# Mutating a minibinder against a Saponaria officinalis protein

The target is the aminotransferase-like plant mobile domain-containing protein from Saponaria officinalis.

Target sequence: MSPRTRRQLATATAANSLVPLTVRRPTTYLRDKRGRQSTSNDNEEFKVPASPSKRPKRMPSEASGPDVIASIISSPSSPQKHPFPHHRVVTFGAVTRISPNLLFYVVQCLSNAQWKAIEEIGFGGVFWLRVNQIPMQLGYWLLSNYEPAKNCLILPGGKELHLRAVDVHATLGFPMGSKEVQLAKSLNDSDDFSRFYNAWRNQFPPTSGLVSTKTLVHHLVNQEDGGDLFKINWVVLVVSLLIQNTQKPNVNFQVLKSLMSVDEIPQYNWCEFVLTSLRTCQKSWVNTNKKRYVTGPLLFLMLVYVDRVVHETRYVDRDYFTLVGWTTSYLKAREKAEKSYGTFGIGSIEDTMTEVIDTSSPNTSEQQPSSSRSPQEIKV

Starting binder sequence: SVEEALRRKIRKLKEYIEEAEELLEKGEKGELSKVDVILAKGSRRNSKFWVEVYRERLERYLR

A model of the two together, with the target as the first chain:
């Protein structure tokens, strides 16, 4: 075991305990949360050319600012006058409102008591999240080739990769209970919901608007307990940043309808909710000519694809859950390899990983594993 | 196998701890931002927590 080989690769991939980006930004980005609204992919600023590899500083300081560029883009002028590379325009049209960036940050700030609480409600798999940015050329291709009527990816040659709730569980480790996740239709969904919403809303500063994802993130990173309100806030954040949101950077308050009894959270089928959200997102995205933010679970679609479709070799050893081991750098490397090959989607299709039995059971002996007499114990 | 899966998780968590400790050495030399130091400290703390959780699971499985 060469420490230089593994540590250097790991350092290059996760040098800041964050998933590496192409360009490592200073932490001014996170300090700005104190008094400014700058942050991650769920911000309006992120709609303007989102590539972190090129800072447009010199262009804005020498030319019109980002607001002028956004105005020009929204103009009814012909979109084909001066074509940018097609995938770049498509990538901007595929910019996601759902992004792991803020969740990745929150994951690193939680206390041990909070991790115990997250594990109790069945969401402990999110600890392994090391992706803070989704490579959007591959992401655009995946969503474009997702068929919501069949719940499958259509691959070259007409091959179909079918997606089931068990595939979501194998990928993200979300609970797969028997209860259907319900969304409130409005703030006035019922008297019980309105009272619950108002009690939940009282955690945050009184404003005339909905709670923003930044407000929830700020609250969570300053919260130390793992109580019932923390558990609710955590699921709202996970839903808002990984599963389903809107075109605005507000939390998905509608999911609170399924959070009114905290003990029941793991009894819901959050995996089926991911699939429902993917179908809804894809339909809405196509109906807007792919020009709106992606608001569905693109991280799931990306991870299930890179795990089940092996392009030349595996970058990450398979694990249960698939999330374990994937980083932004590995996803970007996979995207680059497929682009260099000339098309996305070419690879060997493998089956979904089988779950390993959880050790929380005090006795797993119904399998009677013979390996308890390992050669090391004998050879000595 | 269950044992192999648990040992792999522990090994990966120890890698996270080692990476965080390397980052914190850079932070002591002033080579990281304050936020990157905070995030590295969080990663080390959380990974140490999960090592103990997985060790306890492994011990119960082997018993």
């Amino acid at each position: 075991m060469s420490p230089r080989t593994r540590r250097q690769l790991a350092t290059a991939t996760a040098a800041n305990s964050l998933v590496p980006l192409t360009v490592r930004r200073p932490t001014t980005y996170l300090r700005d949360k104190r008094g400014r609204q700058s942050t991650s992919n769920d911000n309006e600023e992120f709609k303007v050319p989102a590539s972190p590899s090129k800072r447009p500083k010199r262009m804005p300081s020498e030319a019109s600012g980002p607001d002028v560029i956004a105005s020009i883009i929204s103009s009814p002028s012909s979109p084909q006058k001066h074509p940018f590379p097609h995938h770049r325009v498509v990538t901007f049209g595929a910019v996601t409102r759902i992004s792991p960036n803020l969740l990745f940050y929150v994951v690193q700030c939680l206390s041990n008591a909070q991790w115990k609480a997250i594990e109790e409600i069945g969401f402990g798999g999110v600890f392994w999240l090391r992706v803070n940015q989704i490579p959007m050329q591959l992401g655009y291709w995946l969503l474009s080739n997702y068929e919501p009527a069949k719940n499958c990816l259509i691959l070259p040659g007409g091959k179909e990769l079918h997606l089931r709730a068990v595939d979501v569980h194998a990928t993200l480790g979300f609970p797969m209970g028997s209860k259907e996740v319900q969304l409130a239709k409005s703030l006035n969904d019922s008297d019980d919901f309105s009272r619950f919403y108002n009690a939940w809303r009282n955690q945050f500063p009184p404003t005339s608007g909905l709670v923003s994802t930044k407000t929830l993130v700020h609250h969570l990173v300053n919260q130390e307990d793992g109580g019932d309100l923390f558990k609710i806030n955590w699921v709202v954040l996970v839903v808002s940043l990984l599963i389903q949101n809107t075109q605005k950077p507000n939390v998905n308050f509608q999911v609170l309808k399924s959070l009114m009894s905290v003990d029941e959270i793991p009894q819901y089928n959050w995996c089926e909710f991911v699939l429902t959200s993917l179908r809804t997102c894809q339909k809405s995205w196509v109906n807007t000519n792919k020009k709106r933010y992606v608001t569905g679970p693109l991280l799931f679609l990306m991870l299930v694809y890179v795990d089940r479709v092996v392009h030349e070799t595996r970058y990450v050893d398979r694990d249960y859950f698939t999330l374990v081991g994937w980083t932004t750098s590995y996803l970007k490397a996979r995207e680059k390899a497929e682009k260099s090959y000339g098309t996305f989607g070419i690879g060997s299709i493998e089956d979904t990983m089988t779950e390993v039995i959880d050790t929380s059971s005090p006795n797993t002996s119904e399998q009677q594993p013979s390996s308890s007499r390992s050669p090391q114990e004998i050879k000595v | 196998s269950v044992e192999e899966a648990l040992r792999r998780k522990i090994r990966k968590l120890k890698e996270y701890i080692e990476e965080a400790e390397e980052l914190l050495e850079k932070g002591e030399k002033g080579e990281l931002s304050k936020v990157d130091v905070i995030l590295a400290k969080g990663s080390r703390r959380n990974s140490k927590f999960w090592v103990e959780v997985y060790r306890e699971r492994l011990e119960r499985y082997l018993r």

All structures and binding outcomes here are computed predictions, not measurements.

## 1. Candidate L13E/Y54F

It seems from the prediction that L13E/Y54F, placed in the starting sequence, is very unfavorable to binding. Originally, L13 on binder helix 1 rests against target F127 and W128, and Y54 on binder helix 2 also meets W128. The variant cannot be placed reliably on the target. Putting a charge against aromatic rings is a plausible cause, although losing the tyrosine hydroxyl may contribute. The starting design remains the parent sequence.

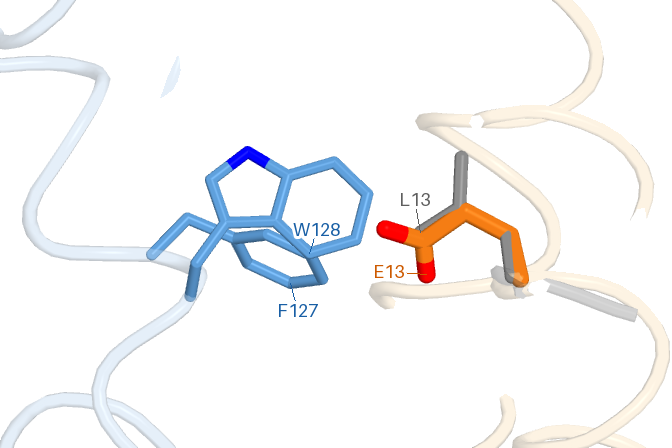
L13E beside target F127 and W128, overlaid on the parent pose, with the old side chain gray, the new one orange and target residues blue. These views use one predicted model apiece and draw its polar contacts as dashes; a bond that most other predictions lack is treated as absent in the text.

## 2. Candidate E15F/R57W

If the binder carries E15F/R57W, it is expected to bind less strongly. Two salt bridges disappear: binder E15 with target R6, and binder R57 with target E119. In a different pose, F15 finds no stable partner and W57 lies against target T359. Aromatic bulk apparently fails to replace the paired charges, and neither mutation is kept.

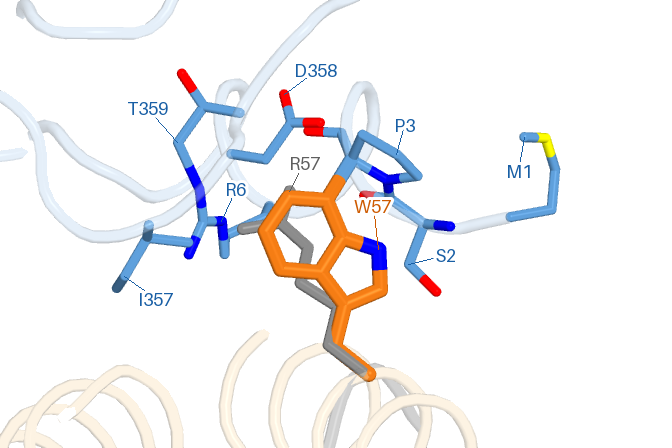
R57W near target I357, D358 and T359, with the old binder overlaid on the new pose.

## 3. Candidate W50H/R55K

Predicted affinity after W50H/R55K stands above that of the parent sequence. Binder W50 touches target W115, E119 and F127; H50 retains the two aromatic neighbors in a different pose. Binder position 55 makes no lasting contact either way. A smaller, more polar ring may suit this partly charged patch, but the mutations are not tested separately. Both carry forward.

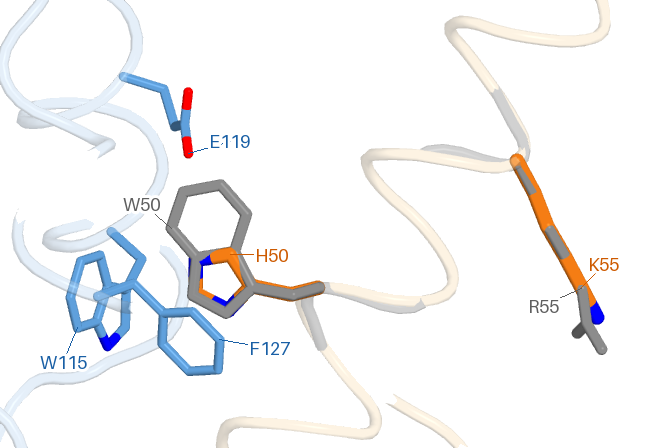
W50H/R55K with target W115, E119 and F127, the old binder overlaid on the new pose.

## 4. Candidate S1R/L13K/S43T

Next to the parent sequence, the S1R/L13K/S43T variant is predicted to bind far worse. In the parent, S1 grazes target V356, S43 has a backbone hydrogen bond with target Q108, and L13 covers target F127 and W128. No dependable pose emerges for the variant, which is dropped. Both charges at binder position 13 have now accompanied large losses, suggesting a need for a nonpolar residue, though neither change came alone.

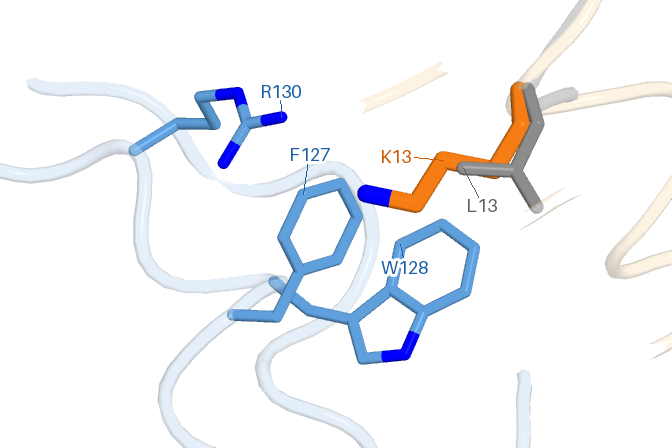
L13K near target F127, W128 and R130, overlaid on the parent pose.

## 5. Candidate A5L/L39Y

With A5L/L39Y, the modelled binder appears to bind less tightly. Binder position 5 moves from target V356 to I357, and binder position 39 from target P20, its partner in the current pose, to R130. The larger side chains may push the helices into the different arrangement seen here. The parent sequence stays.

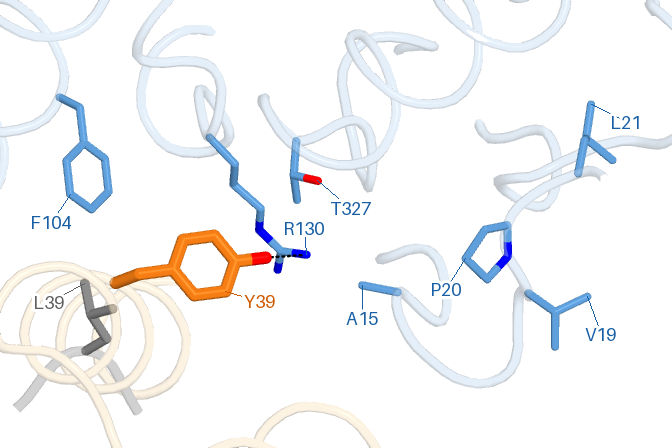
L39Y among target residues including P20, F104 and R130.

## 6. Candidate I38E/Y61V

It seems that I38E/Y61V, placed in the parent sequence, is favorable to predicted binding. Neither original residue steadily engages the target, nor does E38, and V61 only brushes target D358 and S360. As the pose shifts, binder N46 leaves target F127 and hydrogen-bonds to the backbone of target L110. The mutated residues' own contacts do not explain the gain. Both mutations are kept.

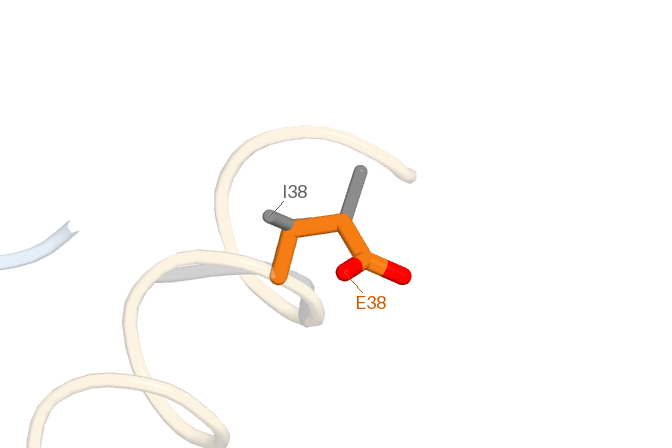
I38E, with the old binder overlaid on the new pose and no target residue near enough to draw.

## 7. Candidate Y16W/S43R/R63Q

If the binder receives Y16W/S43R/R63Q, it is expected to bind more strongly. Binder Y16 contacts target W128 and R130, and the broader W16 also reaches target F127. Binder position 43 trades a glancing contact with target Q108 for a positive charge near target R130, normally a repulsive pairing. Binder position 63 stays unengaged, while a pose shift lets binder R60 hydrogen-bond to the backbone of target S360. The added contacts may outweigh the repulsion. All three mutations join the parent sequence.

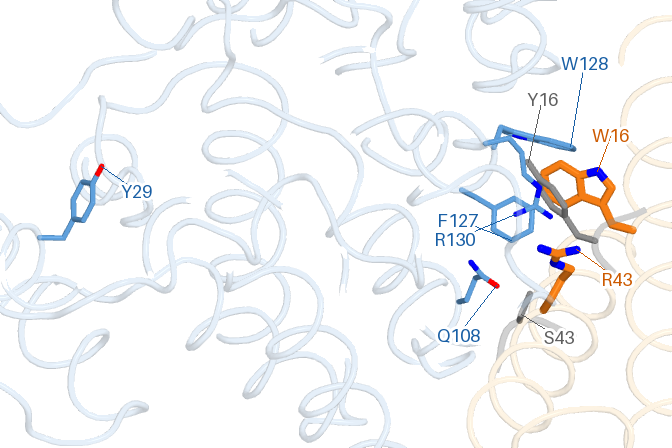
Y16W/S43R with target Q108, F127, W128 and R130.

## 8. Candidate L13W/L39M

Computed affinity after L13W/L39M stands above that of the parent sequence. W13 keeps leucine's partners, target F127 and W128, while offering a larger uncharged surface. L39 touches target Y105, and the flexible M39 adds target Q108.

The pose also adjusts. Binder R43 settles against target F104 and Q108, and binder R45 exchanges packing for a hydrogen bond at target N112. Meanwhile, binder W16 loses target F127, and binder H50 loses target W115. Better overall packing may explain the gain, which cannot be assigned to either mutation. Both are retained.

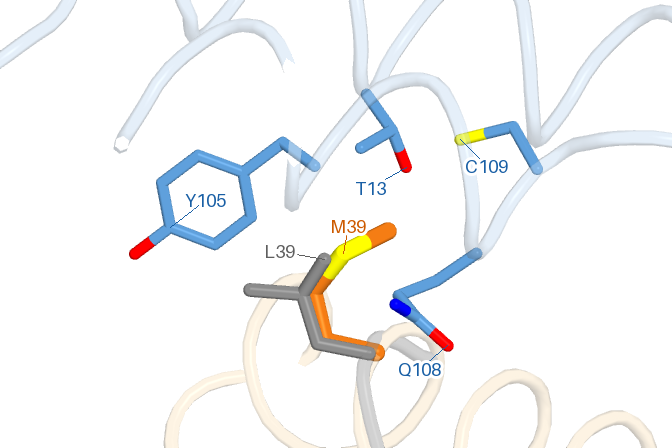
L39M near target Y105, Q108 and C109, with the old binder overlaid on the new pose.

## 9. Candidate K12I/H50F

Next to the parent sequence, the K12I/H50F variant is predicted to bind far worse. K12 spans target W128 and V324, whereas I12 reaches only W128. H50 by now hydrogen-bonds to target E119, which phenylalanine cannot do, although F50 contacts target W115, F127 and P362. New polar contacts form elsewhere, but binder K9 and R45 each lose a hydrogen bond. Extra hydrophobicity seems a poor exchange for reach and polar pairing, and the candidate is set aside.

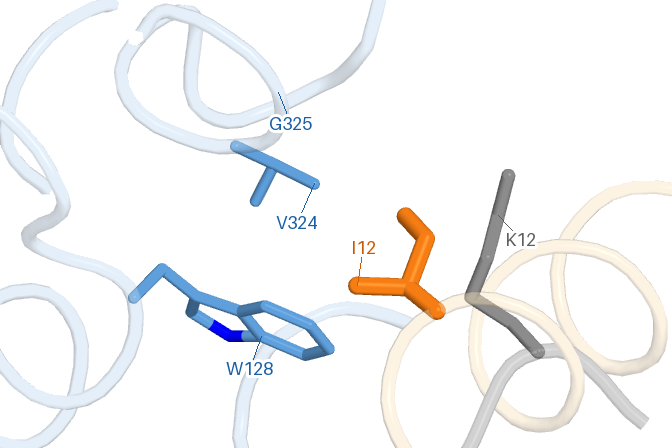
K12I beside target W128, V324 and G325.

## 10. Candidate K12V/G42T

With K12V/G42T, the modelled binder appears to bind much less tightly. V12 likewise keeps target W128 but loses V324, suggesting that short, branched residues cannot replace lysine's long chain. G42 only skims target Q108 and W115, while T42 presses against Q108. That bulk may displace neighboring binder R43, which loses target F104 and Q108. Either mutation could be responsible, and neither is kept.

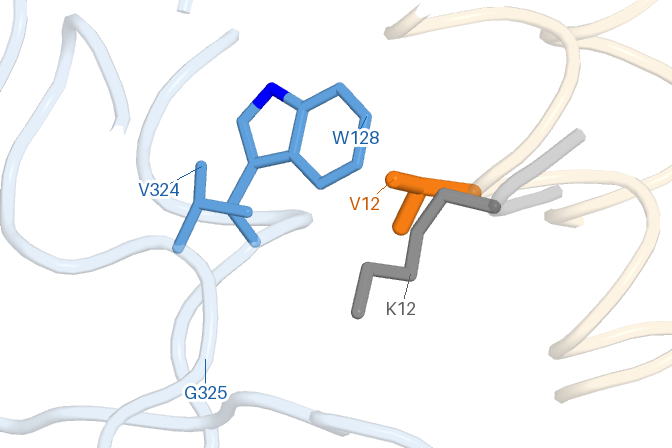
K12V beside target W128, V324 and G325.

## 11. Candidate R45A/N46M

It seems that R45A/N46M, placed in the parent sequence, is highly unfavorable to predicted binding. Both original residues lie against target W115, and R45 also hydrogen-bonds to target N112 and the L110 backbone. Alanine's side chain cannot make those bonds, and methionine may fit poorly in asparagine's space. The variant has no trustworthy pose to confirm either idea. The parent sequence is unchanged.

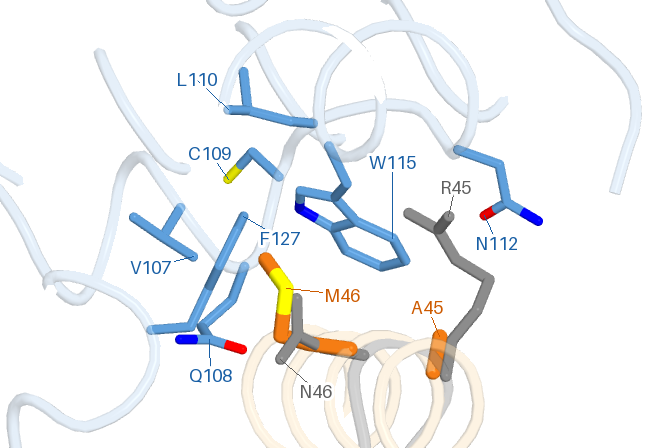
R45A/N46M near target L110, N112 and W115, overlaid on the parent pose.

## 12. Candidate E38A/K41P

If the binder carries E38A/K41P, it is expected to bind about as strongly. Neither position holds a consistent target contact before or after, which may explain the tolerance, even though proline usually strains a helix. In the shifted pose, binder V35 gains target Y105 and binder V2 loses target I357. The mutations are not adopted.

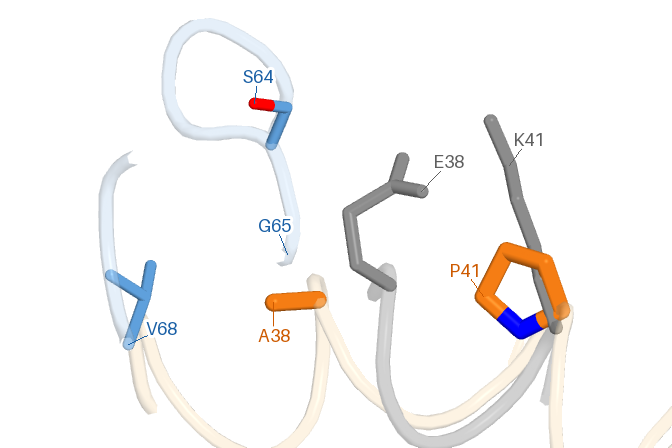
E38A/K41P with target S64, G65 and V68, the old binder overlaid on the new pose.

## 13. Candidate K9H/R45F

Predicted affinity after K9H/R45F stands below that of the parent sequence. K9 lies along target W128, forms a salt bridge with target D319 and hydrogen-bonds to the backbone of target Y320. H9 still touches W128 and hydrogen-bonds to D319, but lacks the salt bridge and backbone bond. Binder F45 keeps target W115 without arginine's hydrogen bonds. Rings apparently preserve packing but cannot replace the charged tips, and the parent sequence stays.

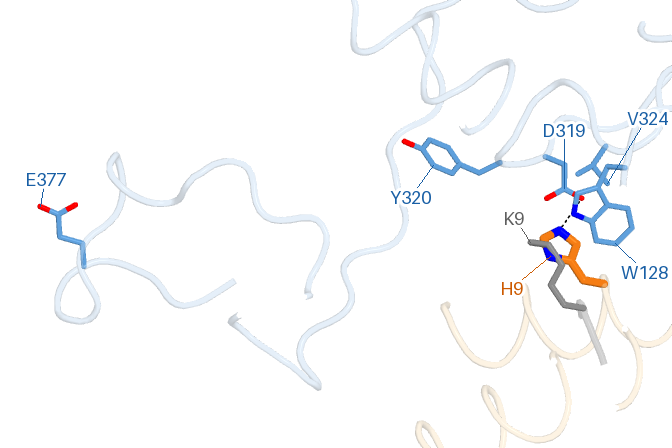
K9H with target W128, D319 and Y320.

## 14. Candidate W13Q/R45K

Next to the parent sequence, the W13Q/R45K variant is predicted to bind far worse. Q13 still meets target F127 and W128, but with a smaller, polar group. K45 retains the bond to the target L110 backbone while losing target N112 and W115. Among other rearrangements, binder N46 gains hydrogen bonds and binder H50 loses its bond to target E119. Both the missing indole and the missing guanidinium could matter. Neither mutation is carried forward.

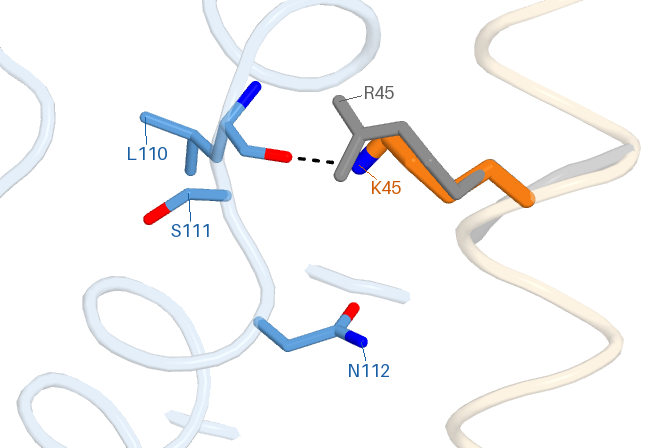
R45K near target L110, S111 and N112, with the old binder overlaid on the new pose.

## The final design and what the target wants

Candidate 8 is the best overall, with predicted binding far better than the start and a confidently modelled interface. It carries L13W/Y16W/I38E/L39M/S43R/W50H/R55K/Y61V/R63Q.

Final sequence: SVEEALRRKIRKWKEWIEEAEELLEKGEKGELSKVDVEMAKGRRRNSKFHVEVYKERLERVLQ

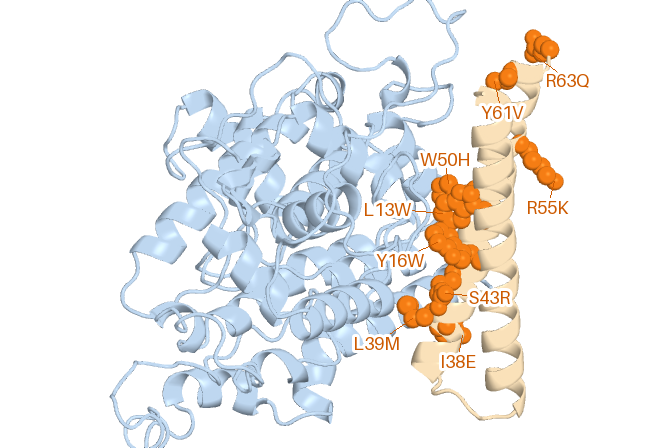
The final complex, with the target pale blue, the binder pale orange and side chains that differ from the start as orange spheres.

On binder helix 1, the predictions favor large aromatic residues at positions 13 and 16, covering the target patch around F127 and W128. They also favor long basic residues nearby: binder R8 and K9 pair with target D319, and binder K12 reaches target V324.

On binder helix 2, they favor M39 and R43 against target F104, Y105 and Q108, with binder R45, N46 and F49 around target W115. Arginine at binder position 45 supplies both packing and hydrogen bonds. Binder H50 and R57 give target E119 polar partners, while binder Y54 meets target W128.

The predictions argue against charged or small polar residues at binder position 13, short branched ones at 12, and giving up the polar contacts at 9, 45, 50 and 57. Because every candidate combines mutations, each single-position preference remains an inference.